The target is a DUF2493 domain-containing protein from Pseudomonadota: MTRVLVTGGRGYGELNADAPLARRGEMRIRVYREVGALRATLDALHAEAPIACIIQGSAPGADRHARDWSAMRGVELLDYPADWHRHGRAAGPLRNARMIAEGQPDLVLAFPGGRGTADCVRKAEAAGIRVVRIGGE

The starting antibody Fv, numbered sequentially along each chain: VH: EVKLDETGGGLVQPGRPMKLSCVASGFSFLWRVINWVRQSPEKGLEWVAQILLAFNNGETYYSDSVKGRFTISRDDSKSSVYLQMNNLRAEDMGIYYCTSVLVFLFYWGQGTLVTVSA VL: DVVMTQTPLSLPVSLGDQASISCRSSQSLLGSIAARRIHWYLQKPGQSPKLLIYKASDRASGVPDRFSGSGSGTDFTLKISRVEAEDLGVYFCSQEGLRSMTFGGGTKLEIK

This is the structural model for those sequences.
Amino acid sequence: MTRVLVTGGRGYGELNADAPLARRGEMRIRVYREVGALRATLDALHAEAPIACIIQGSAPGADRHARDWSAMRGVELLDYPADWHRHGRAAGPLRNARMIAEGQPDLVLAFPGGRGTADCVRKAEAAGIRVVRIGGE
Amino acid sequence: EVKLDETGGGLVQPGRPMKLSCVASGFSFLWRVINWVRQSPEKGLEWVAQILLAFNNGETYYSDSVKGRFTISRDDSKSSVYLQMNNLRAEDMGIYYCTSVLVFLFYWGQGTLVTVSA
Amino acid sequence: DVVMTQTPLSLPVSLGDQASISCRSSQSLLGSIAARRIHWYLQKPGQSPKLLIYKASDRASGVPDRFSGSGSGTDFTLKISRVEAEDLGVYFCSQEGLRSMTFGGGTKLEIK
Repeated sequence: MTRVLVTGGRGYGELNADAPLARRGEMRIRVYREVGALRATLDALHAEAPIACIIQGSAPGADRHARDWSAMRGVELLDYPADWHRHGRAAGPLRNARMIAEGQPDLVLAFPGGRGTADCVRKAEAAGIRVVRIGGE
Repeated sequence: EVKLDETGGGLVQPGRPMKLSCVASGFSFLWRVINWVRQSPEKGLEWVAQILLAFNNGETYYSDSVKGRFTISRDDSKSSVYLQMNNLRAEDMGIYYCTSVLVFLFYWGQGTLVTVSA
Repeated sequence: DVVMTQTPLSLPVSLGDQASISCRSSQSLLGSIAARRIHWYLQKPGQSPKLLIYKASDRASGVPDRFSGSGSGTDFTLKISRVEAEDLGVYFCSQEGLRSMTFGGGTKLEIK
């Protein structure tokens, strides 16, 4: 049984509410592709190496879709929300450290994201945990 | 049924090239990190090369003893990994295994023998 | 480079004996990280290596509970509580890197 951490952008698989109307078709195609990729990735991994739990940071985007997947498949969820009220800008990096130290992932699936995703990947690799990068950078 | 099948070994003269193949069946090759590992009576098991999965851009890594002479590659559409071995030396002799890893699912082939002799 | 030093090189036993095999890495890693990277294999005569123990202490599928692994930091041990004939062969420890692998020199478990 494999402990899997999912990380990725807060916009991964999410609509941008501020987008112009003319670009909403492109955005919906992107959202379908991203959500489909995340779900197919987790399904394919689960079929070959059964997932014991999903570890994620309680954010929108990749985290949310991983949470939805875990509920859909009946897989245990470990939820690590960042406490911005308490820690300010350090909340994200501290939450990422907790996911590694307390969640003890066997594998990280990193979907496209920004600095928070890069921080999580860096911490995982420093801890000797293999990271699979999905869909480019 | 999960299998890895190495082929391409045999007798080769020092300084000459040889190409090994590893074909997978019974599992998805796309998700796997693949290694070549060789075994000789003198050195035991010795890691040779690694290729990461396509999601990690198929990055490759080599032991110092083969760097610059050996090239690992993969063709996921054929569930195959290759080891191009150039400028073979006596110290390269041994049984070459391909291994496949998804987290803790380790599979080893049966091995293919490489003999380097004048 | 990590070097894995495995002792003994040969371990003669009688069936039913307890056996203990040691593996030491040349570099200390953090405790849980080090354990996550250490695996044990058995190679029976004429066969390729097969996984016994992963993450220092977790048994692979189908491995009997008479096999146990332990250790952290630089020192790791494989124990067989009661050796059976099917356990004979050569045992290897390994350290799995993110970009490499390293193997111990092997321990031949054989009948006295």

None of these binders has been made or tested, so all structures and binding effects are predictions.

## Heavy Phe27

The first candidate puts leucine in place of heavy Phe27, a CDR-H1 residue that only grazes target Glu48. Computed binding is essentially unchanged, and the starting design remains the running best. Leucine makes the same glancing contact, while neighboring heavy Ser28 loses its backbone hydrogen bond to that glutamate. Neither the ring nor that bond seems to count for much.

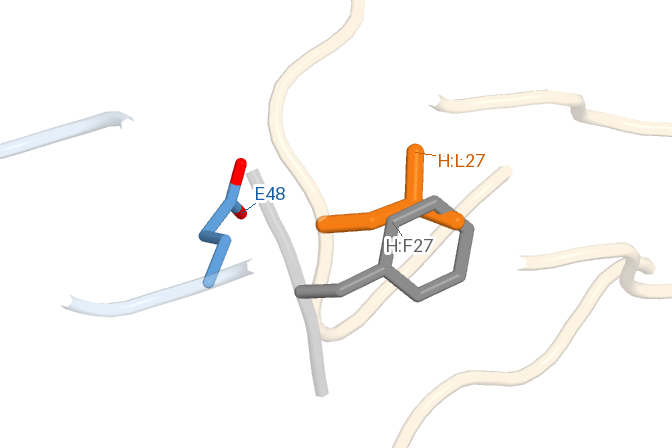
Leucine (orange) in place of heavy Phe27 (gray), with target Glu48 (blue). Each close-up shows one of several predicted models, with close polar atoms joined by dashes; a bond that most other predictions lack is treated as absent in the text.

## Heavy Leu53

In CDR-H2, isoleucine goes in place of heavy Leu53, which rests against target Val132. The candidate ranks level with the running best and is set aside. Isoleucine reaches the same valine, so this hydrophobic contact appears indifferent to where the side chain branches.

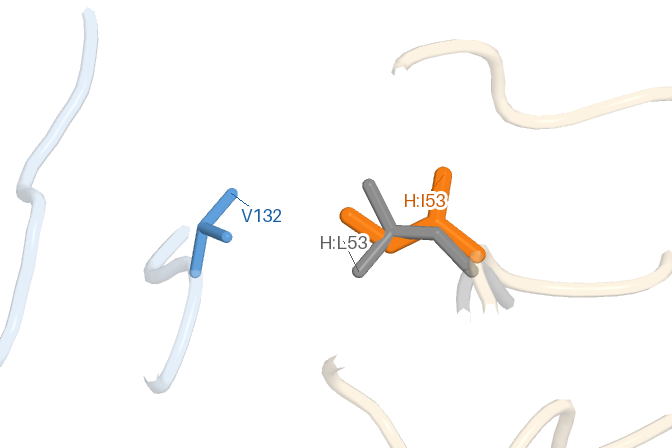
Isoleucine in place of heavy Leu53, with target Val132.

## Heavy Asn56

Next is arginine in place of heavy Asn56, which hydrogen-bonds from CDR-H2 to the backbone of target Val131 and Arg133. This candidate is predicted to bind worse, so asparagine stays.

Arginine bonds instead to the backbone of target Gly136 and Glu137 and lies against the latter, while heavy Leu53 loses contact with target Val132. Bonds to the end of the target chain are probably a poor exchange for a short amide's close fit to an ordered strand.

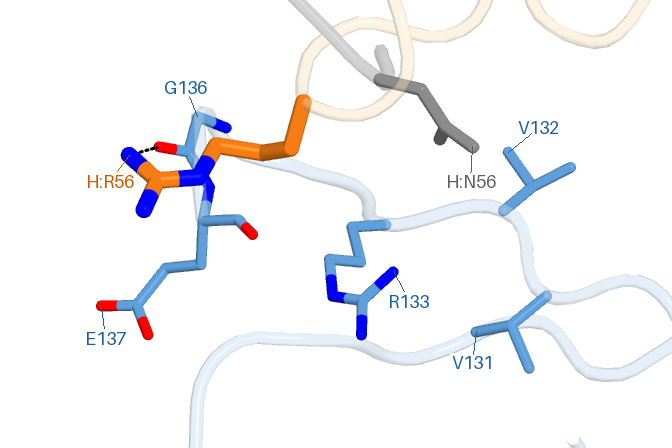
Arginine in place of heavy Asn56, with target Val131, Val132, Arg133, Gly136 and Glu137.

## Heavy Trp31

This candidate has tyrosine in place of heavy Trp31, whose indole extends from CDR-H1 onto Thr41 and Ala44 of a target helix. Computed binding goes down, and the substitution is dropped.

Tyrosine keeps target Thr41 but trades Ala44 for Ile134, and heavy Leu102 loses touch with target Ala49. The smaller, more polar ring may cover the helix less well.

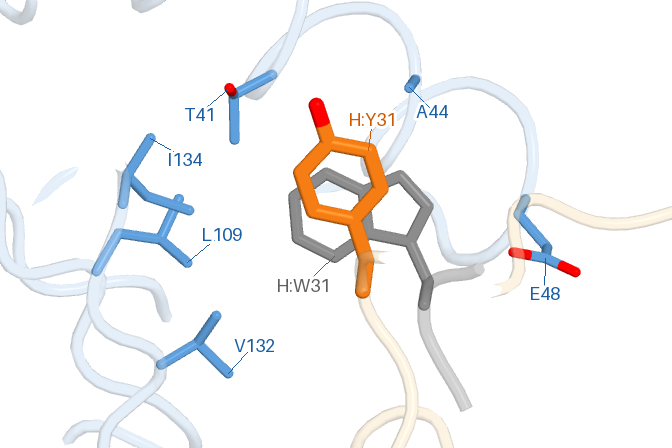
Tyrosine in place of heavy Trp31, with target residues including Thr41, Ala44 and Ile134.

## Light Ile33

Over in CDR-L1, alanine goes in place of light Ile33, which leans on target Ala127. The ranking hardly moves, and the running best stands.

The new alanine forms a backbone-to-backbone hydrogen bond with target Ala127 and touches target Ile129, while the heavy Ser28 bond to target Glu48 disappears. The new contacts may make up for the lost bulk.

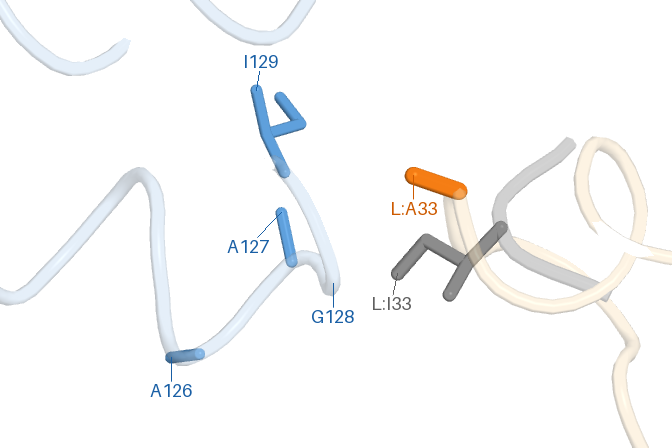
Alanine in place of light Ile33, with target Ala126 through Ile129.

## Heavy Leu52

Here aspartate goes in place of heavy Leu52, a CDR-H2 residue in marginal contact with target Arg130. Computed binding goes up sharply, and this candidate becomes the running best.

The aspartate itself has no lasting contact with the target. Elsewhere, however, light Glu96 gains a salt bridge to target Arg130, and heavy Ser28 loses its bond to target Glu48. Replacing a greasy side chain with an acid plausibly makes the neighborhood more hospitable to the arginine and helps it pair with the light chain. That is an inference, since direct contacts at position 52 do not explain the gain.

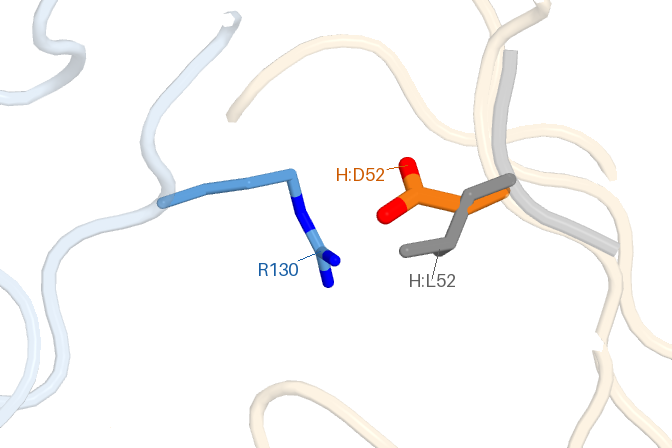
Aspartate in place of heavy Leu52, with target Arg130.

## Heavy Ile34

With heavy Asp52 carried forward, methionine goes in place of heavy Ile34, a CDR-H1 residue with no persistent target contact. The candidate is predicted to bind about as well as the running best and is not kept.

Methionine also stays off the target. Heavy Ser28 regains its bond to target Glu48, light Ser32 hydrogen-bonds to target Gln104, and light Leu98 meets target Ile129. Added contacts evidently need not raise computed binding.

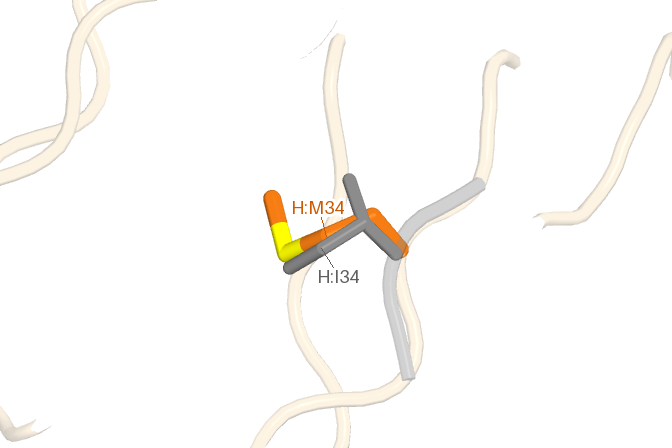
Methionine in place of heavy Ile34, with no target residue near enough to show.

## Heavy Asn56 revisited

Now glycine goes in place of heavy Asn56, removing the amide that bonds to the backbone of target Val131 and Arg133. The candidate ranks far lower and is discarded.

Glycine holds no steady contact, and the antibody shifts on the target. Heavy Trp31 comes away from target Ala44, Leu45 and Leu109. Light Leu30 meets target Ala127, and light Arg36 settles against target Gln104, near the like charge of target Arg3. Together with the arginine result, this suggests that the asparagine's particular hydrogen bonds keep the interface in register, though glycine's flexibility may also matter.

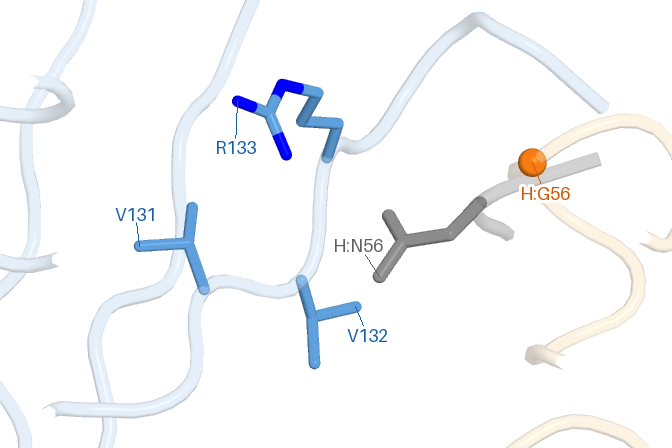
Glycine in place of heavy Asn56, with target Val131, Val132 and Arg133.

## Heavy Phe104

In CDR-H3, this candidate carries asparagine in place of heavy Phe104, whose ring lies against target Asp106. Computed binding holds steady, and the running best keeps its phenylalanine.

Asparagine merely brushes target Met1, and heavy Leu102 loses contact with target Glu48. A phenyl ring against a charged loop residue probably offers little hydrophobic burial to lose.

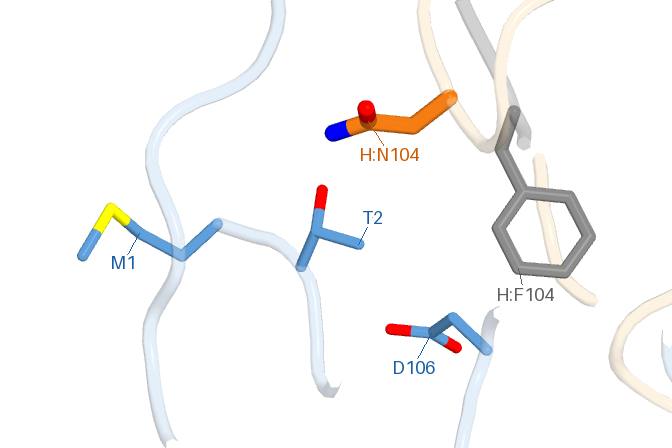
Asparagine in place of heavy Phe104, with target Met1, Thr2 and Asp106.

## Heavy Trp31 revisited

Tyrosine in place of heavy Trp31 comes up again, now alongside heavy Asp52. In this background the tryptophan spans Thr41, Ala44 and Leu45 on the target helix and Leu109 and Val132 on its strands. The candidate ranks lower, so tryptophan is retained.

Tyrosine holds the helix contacts but not those with the strands. Light Ile33 gains contact with target Ile129, and light Arg36 loses a hydrogen bond to the backbone of target Pro105. The details differ between backgrounds, but both results suggest that this largely nonpolar patch suits the broader indole.

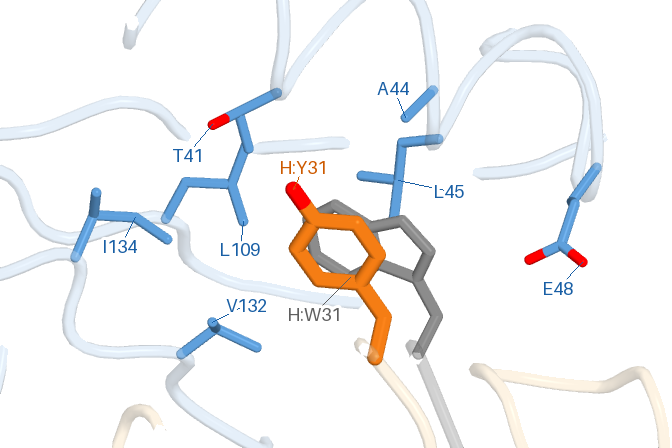
Tyrosine in place of heavy Trp31, with target residues including Thr41, Ala44, Leu45, Leu109 and Val132.

## Heavy Arg32

One residue along CDR-H1, tyrosine goes in place of heavy Arg32, which forms a salt bridge with target Glu48. The candidate is predicted to bind better and takes over as the running best.

Tyrosine both hydrogen-bonds to the glutamate and lies against it, and the heavy Ser28 backbone bond to it returns. A salt bridge can be worth little once the cost of shedding water is paid, so a stiffer side chain offering both a polar bond and close packing may serve better.

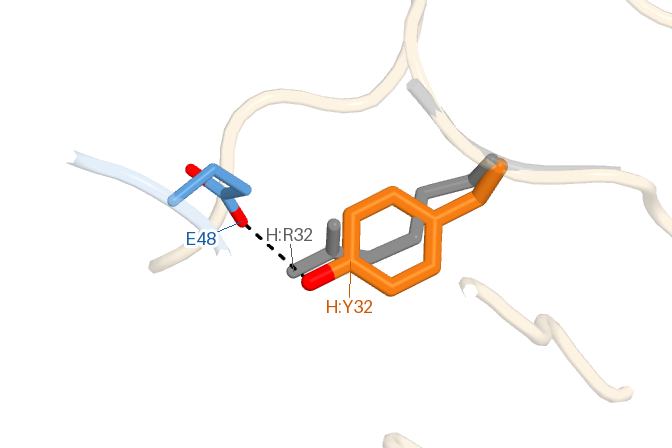
Tyrosine in place of heavy Arg32, with target Glu48.

## Light Leu98

On the design carrying heavy Tyr32 and Asp52, lysine goes in place of light Leu98. This CDR-L3 leucine nestles among target Glu125, Gly128, Ile129 and Arg130, with a backbone hydrogen bond to the arginine. Computed binding goes down, and leucine stays.

Lysine only skims target Glu125, forming no salt bridge, and the other contacts are gone. The site seems to suit a compact hydrophobic group better than a flexible charged one, despite the nearby acid.

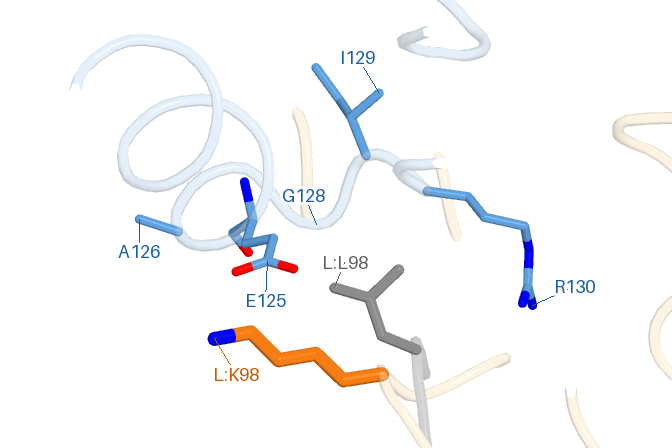
Lysine in place of light Leu98, with target Glu125, Ala126, Gly128, Ile129 and Arg130.

## Heavy Phe55

Back in CDR-H2, tyrosine goes in place of heavy Phe55, which covers target Val132 and Ile134. No real difference in ranking emerges, and the substitution is not adopted. Tyrosine covers the same residues, suggesting that the ring makes the contact and the hydroxyl is simply tolerated.

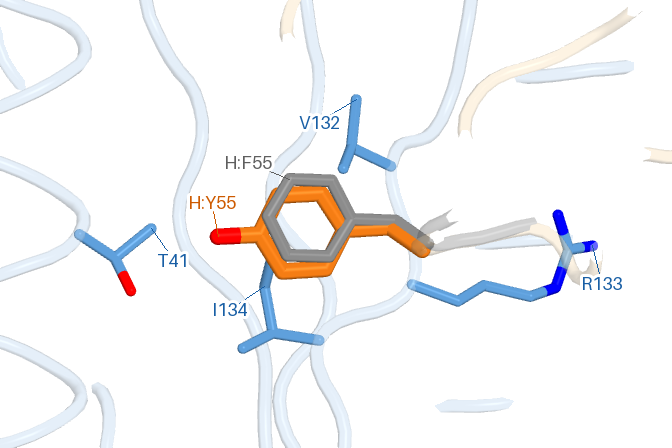
Tyrosine in place of heavy Phe55, with target Thr41, Val132, Arg133 and Ile134.

## Heavy Leu105

This candidate puts asparagine in place of heavy Leu105, a CDR-H3 residue touching target Ala49. It ranks about the same, leaving the running best unchanged. Asparagine hydrogen-bonds to the backbone of target Glu48, apparently an even trade for a small hydrophobic contact.

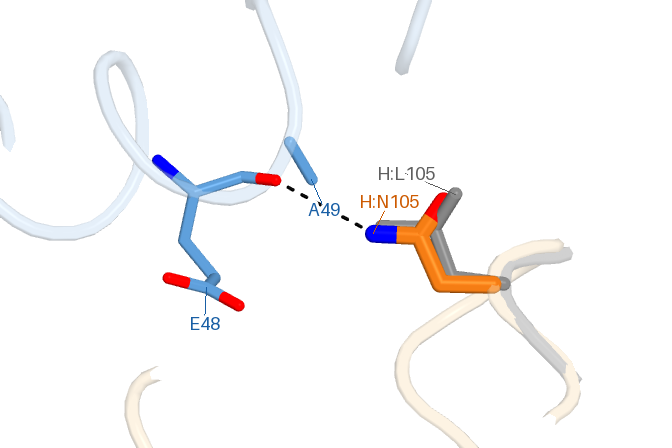
Asparagine in place of heavy Leu105, with target Glu48 and Ala49.

## What the target favors

The overall best has aspartate in place of heavy Leu52 and tyrosine in place of heavy Arg32, and is predicted to bind far better than the start.

Its sequence: VH: EVKLDETGGGLVQPGRPMKLSCVASGFSFLWYVINWVRQSPEKGLEWVAQIDLAFNNGETYYSDSVKGRFTISRDDSKSSVYLQMNNLRAEDMGIYYCTSVLVFLFYWGQGTLVTVSA VL: DVVMTQTPLSLPVSLGDQASISCRSSQSLLGSIAARRIHWYLQKPGQSPKLLIYKASDRASGVPDRFSGSGSGTDFTLKISRVEAEDLGVYFCSQEGLRSMTFGGGTKLEIK

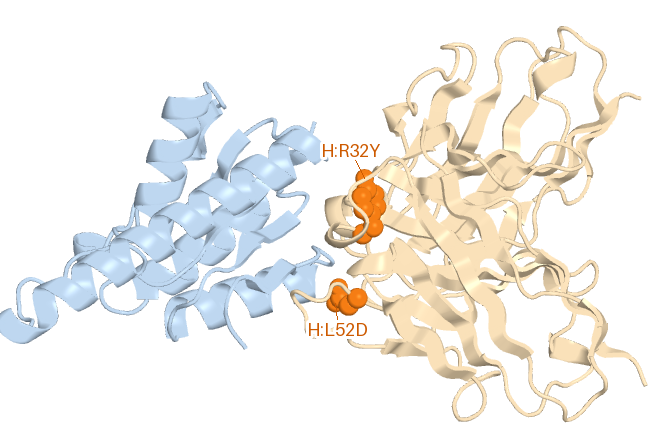
The final complex, with the target pale blue, the binder pale orange, and heavy Tyr32 and Asp52 as orange spheres.

The predictions favor tryptophan at heavy 31 against the target helix, tyrosine at heavy 32 on target Glu48, and asparagine at heavy 56 bonding to the backbone of target Val131 and Arg133. Around target Arg130, they favor leucine at light 98 and an acidic setting, with light Glu96 making the salt bridge and heavy Asp52 apparently helping indirectly.

There is more latitude at heavy 53, which takes leucine or isoleucine, and heavy 55, which takes phenylalanine or tyrosine. The single alternatives tried at heavy 27, 34, 104 and 105 and light 33 also leave computed binding about level. Heavy Leu102 and Val103 add hydrophobic contacts, and light Lys55 pairs with target Asp106, but no candidate probes their importance.

The predictions argue against shrinking heavy Trp31 to tyrosine, lengthening or removing the side chain of heavy Asn56, and putting a positive charge at light 98.